# Exploring a minibinder's interface with a sulfur carrier subunit

The target was the molybdopterin synthase sulfur carrier subunit from Exiguobacterium.

Target sequence: MIEVLCFAHVAEELAVRSYTVSAPQTIAALRADLADRGVSGAERLMFAVNERYEMDDYMIEDGDTVAVIPMVSGG

Starting minibinder sequence: SEEEREIRKSIRVVLRIAVRVYSKGNPEQKAQFKEFLYENAKTEENEALRAIVDELIEHADDDEAFIELAEEKLKEQ

A model of the two together, with the target as the first chain:
Amino acid sequence: MIEVLCFAHVAEELAVRSYTVSAPQTIAALRADLADRGVSGAERLMFAVNERYEMDDYMIEDGDTVAVIPMVSGG
Amino acid sequence: SEEEREIRKSIRVVLRIAVRVYSKGNPEQKAQFKEFLYENAKTEENEALRAIVDELIEHADDDEAFIELAEEKLKEQ
């Protein structure tokens, strides 16, 4: 299982601070899943896997912790 | 309680990212993390997590002080 930690508006919109999802999956897949769950601005999310920023093609493995880091940007 | 455990985990993760980004990250990653801190300061309802975020923001422009604060807070968790 992958643990997903939520902050700021992501935590508010999902009404949880964390949840779990099946491993493995890419960050791109997790971004899409967050959008499907109702998170606004999913395209502006950054992801830290085990405290390291990773890009959309990164494969998240079983036992990983992912911090969903919303960015404040004009566009 | 479950919420307290979640908050402590969230605090530890934020602090560990802070240390890594400020000590090993590039300028873009530092800038992105600062924006994350500002977002959390505006939206976070939990007092303990918000307090950590506010303290980190106070030192966001002093790398040595920021890292030292984050590491000290990690020892307290």
């Amino acid at each position: 299982m992958i643990e997903v930690l939520c902050f700021a508006h992501v935590a508010e919109e999902l009404a949880v601070r964390s949840y779990t999802v099946s491993a493995p999956q890419t960050i791109a897949a997790l971004r899409a899943d967050l959008a499907d769950r109702g998170v606004s601005g999913a395209e502006r999310l950054m992801f830290a896997v085990n405290e390291r920023y990773e890009m959309d093609d990164y494969m998240i493995e079983d036992g990983d912790t992912v911090a969903v880091i919303p960015m404040v940007s004009g566009g | 309680s479950e919420e307290e455990r979640e908050i402590r985990k969230s605090i530890r993760v934020v602090l560990r990212i802070a240390v890594r980004v400020y000590s090993k990250g590039n300028p873009e990653q530092k800038a992105q993390f600062k924006e994350f801190l500002y977002e959390n300061a505006k939206t976070e309802e939990n007092e303990a997590l918000r307090a950590i975020v506010d303290e980190l923001i106070e030192h966001a422009d002093d790398d040595e002080a920021f890292i030292e604060l984050a590491e000290e807070k990690l020892k307290e968790q």

Every structure and binding outcome here came from computation rather than measurement.

## Around target Ala8 and Arg17

The first candidate carried T43Q, at the end of the binder's helix 2, where Thr43 rested against target Ala8. It was predicted to bind less readily, so the starting design remained the incumbent. Gln43 kept that contact and hydrogen bonded to the backbone of target His9, but ordering a longer side chain may have cost more than the bond returned.

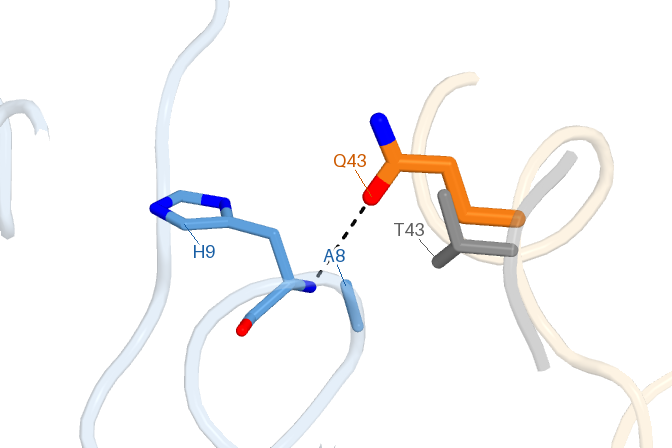
T43Q beside target Ala8 and His9, with the old side chain gray, the new one orange and target residues blue. Dashes in these pictures mark polar contacts in a single prediction; the discussion ignores those that don't recur across predictions.

I7W+S10N changed helix 1, where Ile7 touched target Arg17 and Ser10 touched target Phe7. The prediction was sharply reduced binding. The binder could not be placed reliably; tryptophan's bulk was a possible cause, though neither swap was tested alone.

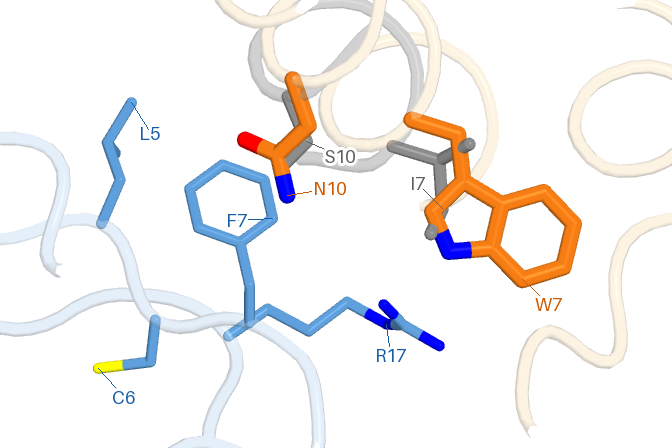
I7W+S10N with target Leu5, Cys6, Phe7 and Arg17.

S10Q+Q29L+E45K replaced Ser10 on target Phe7, Gln29 on target Tyr53, and Glu45 near the like-charged target Glu12. Together the swaps greatly increased predicted affinity, and this became the incumbent. Gln10 lay against target Phe7 and Arg17, hydrogen bonding to that arginine and to the target backbone at Cys6 and Arg17. Leu29 stayed on the tyrosine, and Lys45 had no lasting partner. Glutamine's reach, a greasier contact and relief of repulsion could all have contributed.

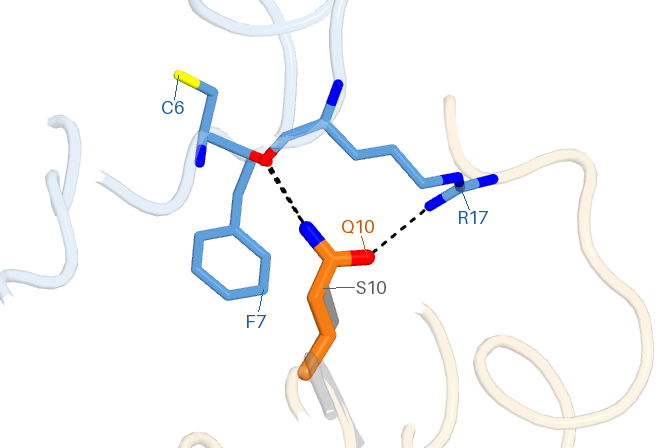
S10Q with target Cys6, Phe7 and Arg17.

## Helix 2 and the target's loops

F36Y+E39M altered Phe36, which sat among target Phe7, Ile69 and Pro70, and Glu39, which touched target Ala8. The predicted outcome was a large loss of affinity. Tyr36 no longer met target Phe7, Met39 lay on target Val72, and binder Glu44 lost its salt bridge to target Arg17. A hydroxyl may have suited this nonpolar patch poorly, though the methionine could have shared the blame.

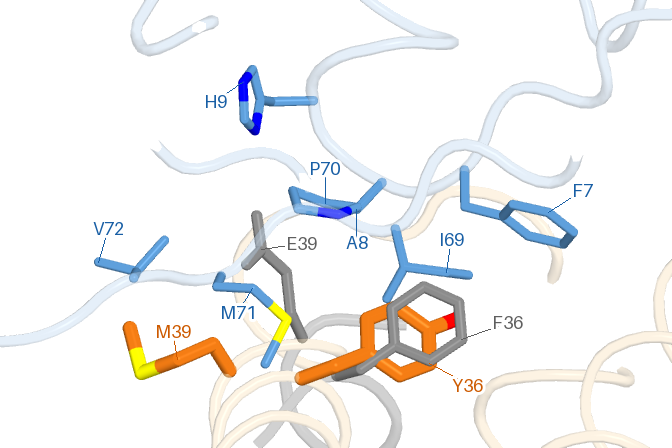
F36Y+E39M with target residues including Phe7, Ala8, Ile69, Pro70 and Val72.

N40Q lengthened Asn40, which only grazed target Phe7 and Ala8. Under this swap the modelled interface became stronger, and the candidate took over as incumbent. Gln40 settled against target Phe7 and hydrogen bonded to the backbone of target Ala8. The extra methylene probably brought a poorly satisfied amide within reach of a partner.

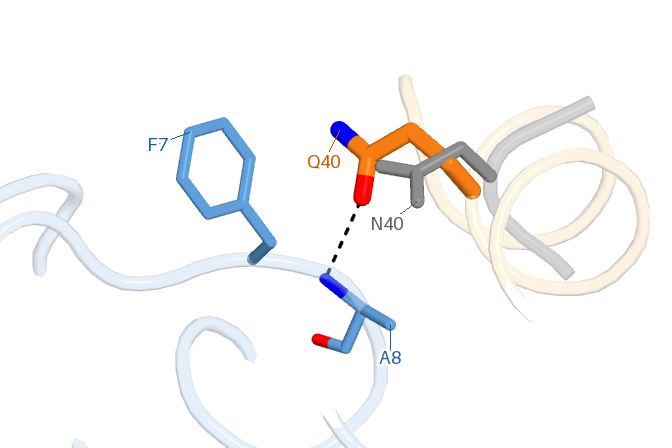
N40Q with target Phe7 and Ala8.

Q32L+F36I put aliphatic side chains in place of Gln32, on target Met71, and Phe36, on target Phe7, Ile69 and Pro70. The pair severely weakened predicted affinity. No dependable bound arrangement emerged, perhaps because isoleucine could not fill the space left by the ring.

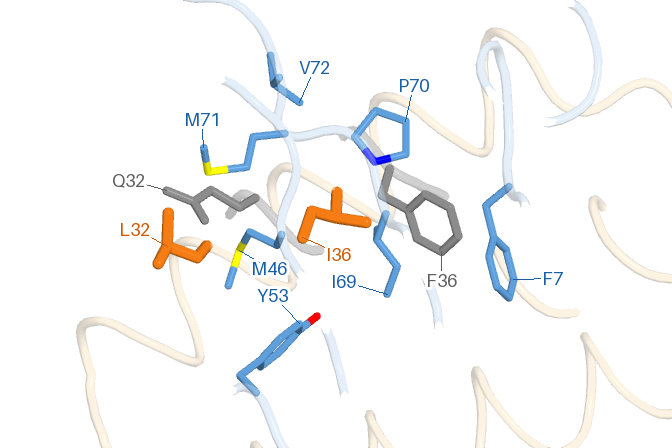
Q32L+F36I with target residues including Phe7, Ile69, Pro70 and Met71.

Y38I+E39A changed Tyr38, which had no persistent target contact, and Glu39, by then resting on target Val72. The binder was now predicted to bind more readily, and both swaps joined the incumbent. Ala39 kept the valine contact and Ile38 stayed clear of the target, so the contacts did not explain the gain. Removing a charge beside a nonpolar residue was one possibility.

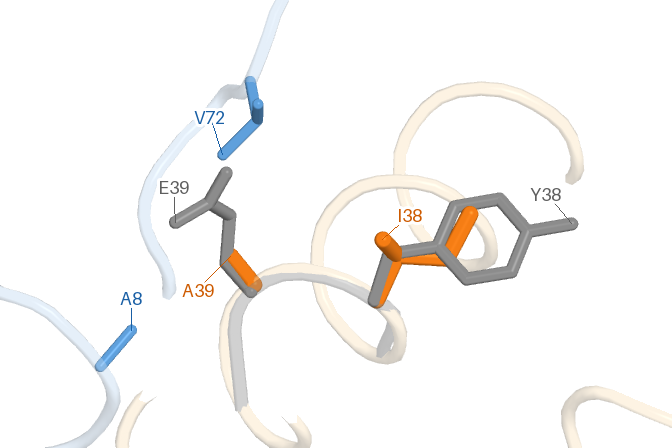
Y38I+E39A with target Ala8 and Val72.

## The helix pair and the target's sheet

E6W replaced Glu6 in helix 1, which leaned on target Arg17 and hydrogen bonded to target Ser18. The computed call was much poorer binding. Trp6 spread over target Glu3, Leu5 and Ser18 without that hydrogen bond, and binder Gln10 lost its bond to the backbone of target Arg17. The added surface apparently could not make up for the disturbed polar network.

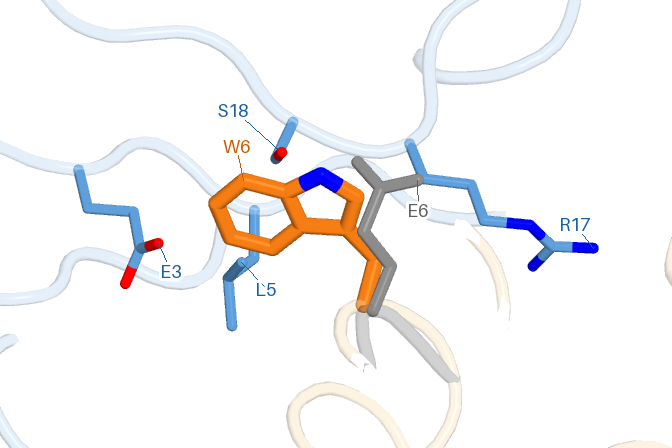
E6W with target Glu3, Leu5, Arg17 and Ser18.

I7E+I17H+Q32Y changed Ile7 on target Arg17, Ile17 on target Ala48 and Glu51, and Gln32 on target Met71. The combination decreased predicted affinity steeply. There was no trustworthy complex to inspect, but making two hydrophobic contact residues polar may have been costly.

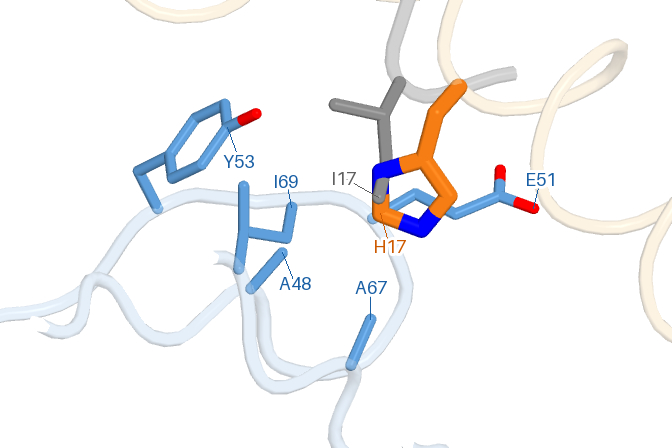
I17H with target Ala48, Glu51, Tyr53, Ala67 and Ile69.

Q32W+T43R enlarged Gln32, on target Met71, and Thr43, which now touched target Ala8 and Glu12. The predicted result was a heavy loss of affinity. Yet Trp32 covered target Met46 and Met71, while Arg43 met target Ala8 and His9 and formed a salt bridge with target Glu12. These attractive-looking contacts left the loss unexplained.

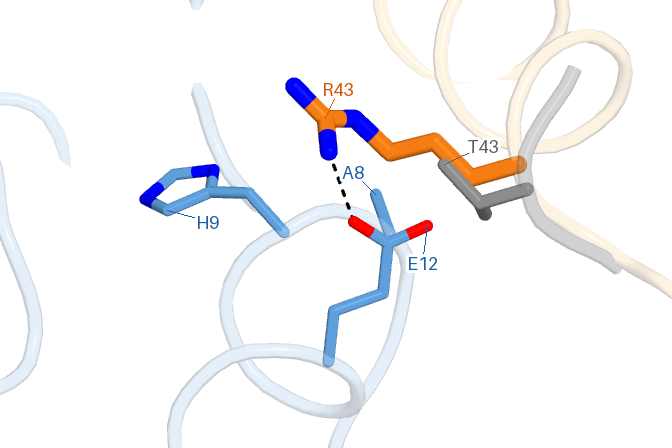
T43R with target Ala8, His9 and Glu12.

V13S+F36Y introduced hydroxyls at Val13, which rested on target Leu5, and Phe36, among target Phe7, Ile69 and Pro70. With both in place, the modelled interface became far weaker. Ser13 only skimmed the target. Tyr36 kept the ring's contacts, but hydrogen bonds from binder Lys9 to target Thr65 and from binder Gln40 to the target Ala8 backbone disappeared. Extra polarity on a nonpolar face plausibly loosened both helices' fit.

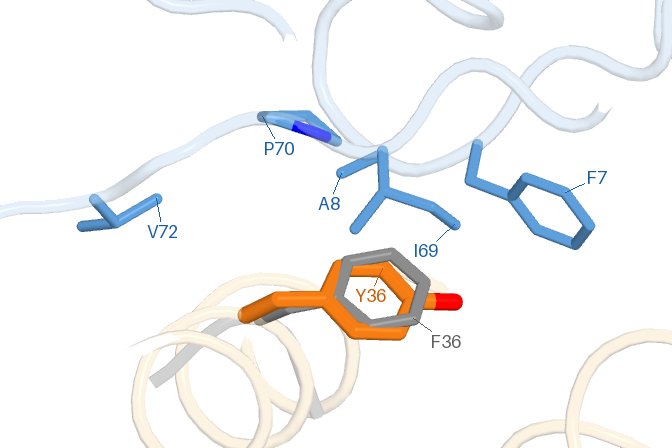
F36Y with target Phe7, Ala8, Ile69, Pro70 and Val72.

V13I+A39R added bulk at Val13, on target Leu5, and Ala39, on target Val72. This greatly weakened predicted affinity. Both contacts survived and Ile13 also reached target Glu51, but binder Lys9 lost its bond to target Thr65 and binder Thr43 left target Ala8. Either larger side chain might have nudged the binder out of its seat.

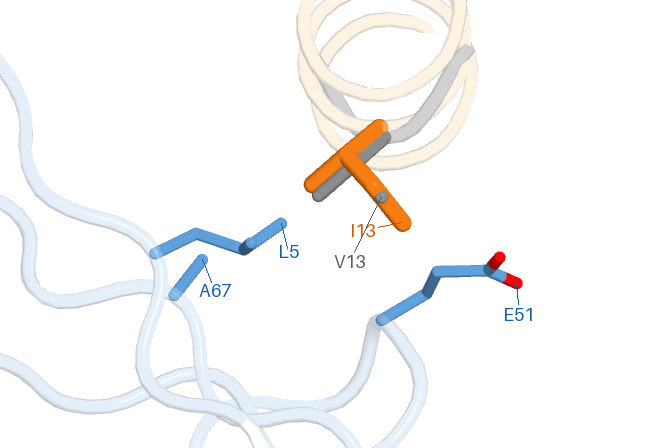
V13I with target Leu5, Glu51 and Ala67.

Y22F removed the hydroxyl from Tyr22, a helix 1 residue with no regular target partner. The candidate was predicted to bind about as before, and the incumbent stood. Phe22 likewise stayed off the target, and a new hydrogen bond from binder Gln32 to the backbone of target Pro70 brought no evident benefit.

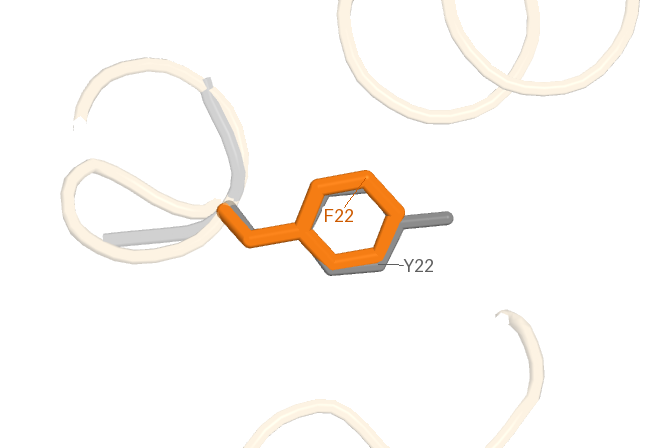
Y22F, with no target residue near enough to draw.

Q40V+A48T+E68A replaced Gln40, which engaged target Phe7 and the Ala8 backbone, along with binder Ala48 and Glu68, neither in sustained contact with the target. The prediction was essentially unchanged binding, and the swaps were not kept. Val40 merely brushed those target residues, and the other two stayed uninvolved. The glutamine's hydrogen bond thus seemed dispensable here; perhaps avoiding asparagine's unpaired amide mattered more, or the accompanying swaps compensated.

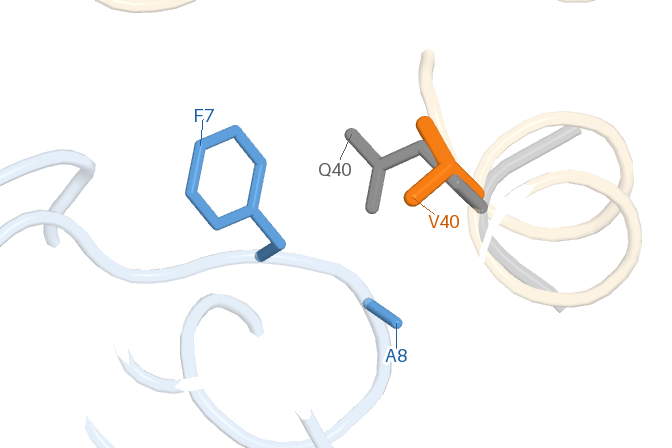
Q40V with target Phe7 and Ala8.

V19I extended Val19 in helix 1, which made no consistent contact with the target. The change did not appreciably alter predicted affinity and was left behind. Ile19 found no partner either, presumably the reason it mattered so little.

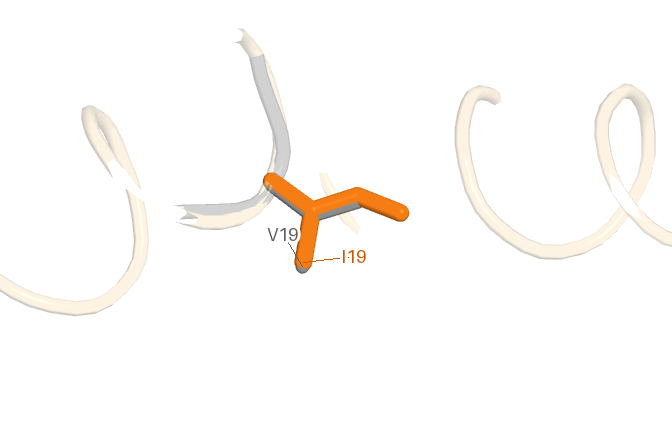
V19I, with no target residue within drawing range.

## Around target Leu5 and Phe7

V13T+K45P+N46D changed Val13 on target Leu5 and two binder loop residues: Lys45, without a stable partner, and Asn46, which grazed target Arg17. The predicted outcome was no real change in affinity, so the incumbent stayed. Thr13 held the leucine contact, while Pro45 and Asp46 just skirted the arginine. Threonine's valine-like shape probably preserved the fit.

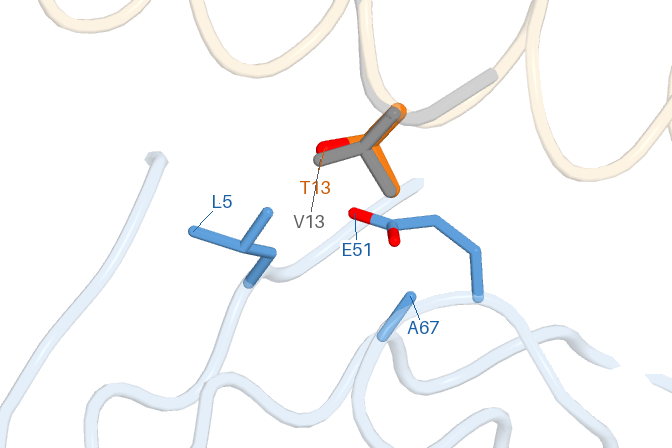
V13T with target Leu5, Glu51 and Ala67.

Q10R+F36I+L49Y replaced Gln10, bonded to target Cys6 and Arg17; Phe36, on target Phe7, Ile69 and Pro70; and Leu49, in glancing contact with target Arg17. Under these swaps the computed interface became much weaker. No convincing docked position remained, and losing either the glutamine's bonds or the aromatic ring could have been responsible.

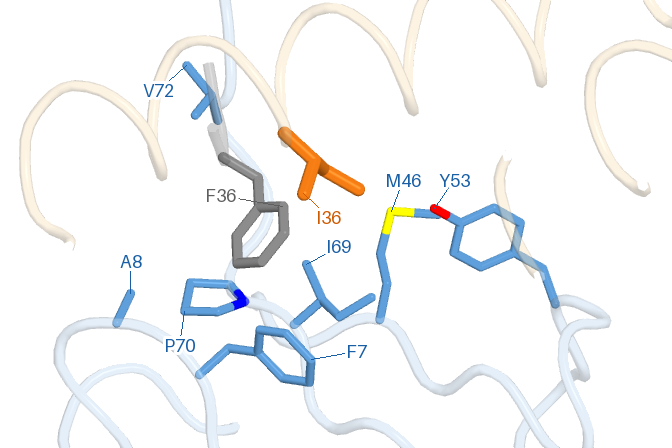
F36I with target residues including Phe7, Met46, Tyr53, Ile69 and Pro70.

I7L+F36I exchanged Ile7, on target Arg17, and the same Phe36 ring for other hydrophobic residues. The pair sharply weakened predicted affinity and left the binding mode uncertain. Every candidate containing Ile36 had behaved this way, suggesting that shape mattered as well as hydrophobicity, although that swap was never isolated.

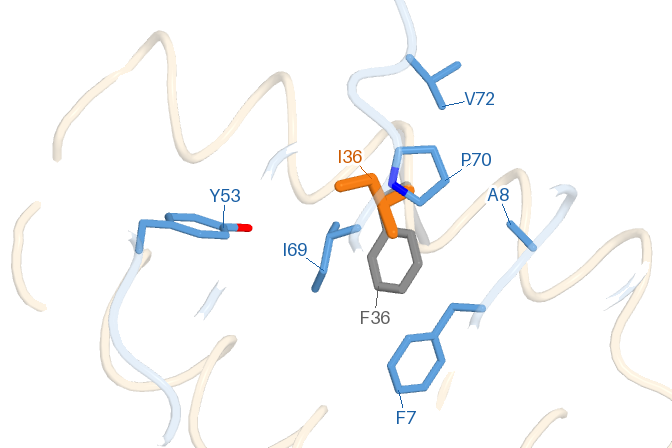
F36I laid onto the incumbent's pose, with target Phe7, Ala8, Tyr53, Ile69, Pro70 and Val72.

V13H placed an imidazole where Val13 met target Leu5. The candidate was predicted to bind less readily. His13 kept the leucine contact, reached target Glu51 and Thr65, and hydrogen bonded to the glutamate, but binder Lys9 lost its bond to that threonine. The larger ring probably crowded a site better suited to valine's dimensions.

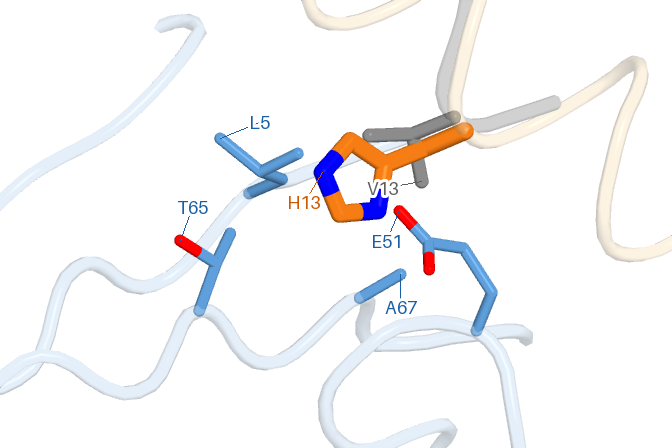
V13H with target Leu5, Glu51, Thr65 and Ala67.

## The whole interface

The best design overall was the incumbent carrying S10Q+Q29L+Y38I+E39A+N40Q+E45K. It was predicted to bind far better than the start, with a confidently modelled interface.

Final sequence: SEEEREIRKQIRVVLRIAVRVYSKGNPELKAQFKEFLIAQAKTEKNEALRAIVDELIEHADDDEAFIELAEEKLKEQ

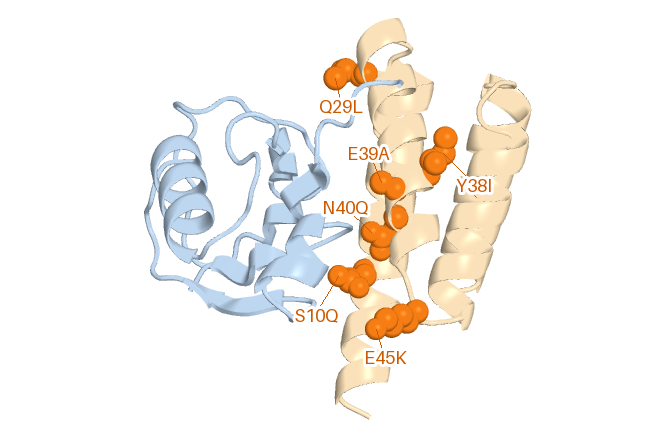
The final complex, with the target pale blue, the binder pale orange and side chains differing from the start as orange spheres.

The predictions favored two helices covering the target's nonpolar surface, with polar bonds alongside. Binder Phe36 sat among target Phe7, Ile69 and Pro70, and binder Val14 also met Phe7. Binder Ile17 covered target Ala48, while binder Val21 and Leu29 met target Tyr53. Position 13 suited a compact, branched side chain over target Leu5, either valine or apparently threonine.

On the polar side, the favored design used Gln10 to reach the target backbone at Cys6 and Arg17, Glu6 to bond with target Ser18, Lys9 to engage target Glu3 and Thr65, and Glu44 to pair with target Arg17. Glutamine outperformed asparagine at position 40, the only gain traced to a single swap, though valine was tolerated in combination. Alanine at 39 and removal of the acid at 45 each belonged to a favorable group of swaps.

The predictions disfavored tryptophan at binder position 6, histidine at 13 and glutamine in place of Thr43. Every candidate that replaced binder Ile7, Gln32 or Phe36, or put methionine or arginine at 39, also fared much worse, always alongside other swaps. Bulk that merely added contacts was a poor bet, and side chains sized to the existing fit generally did better.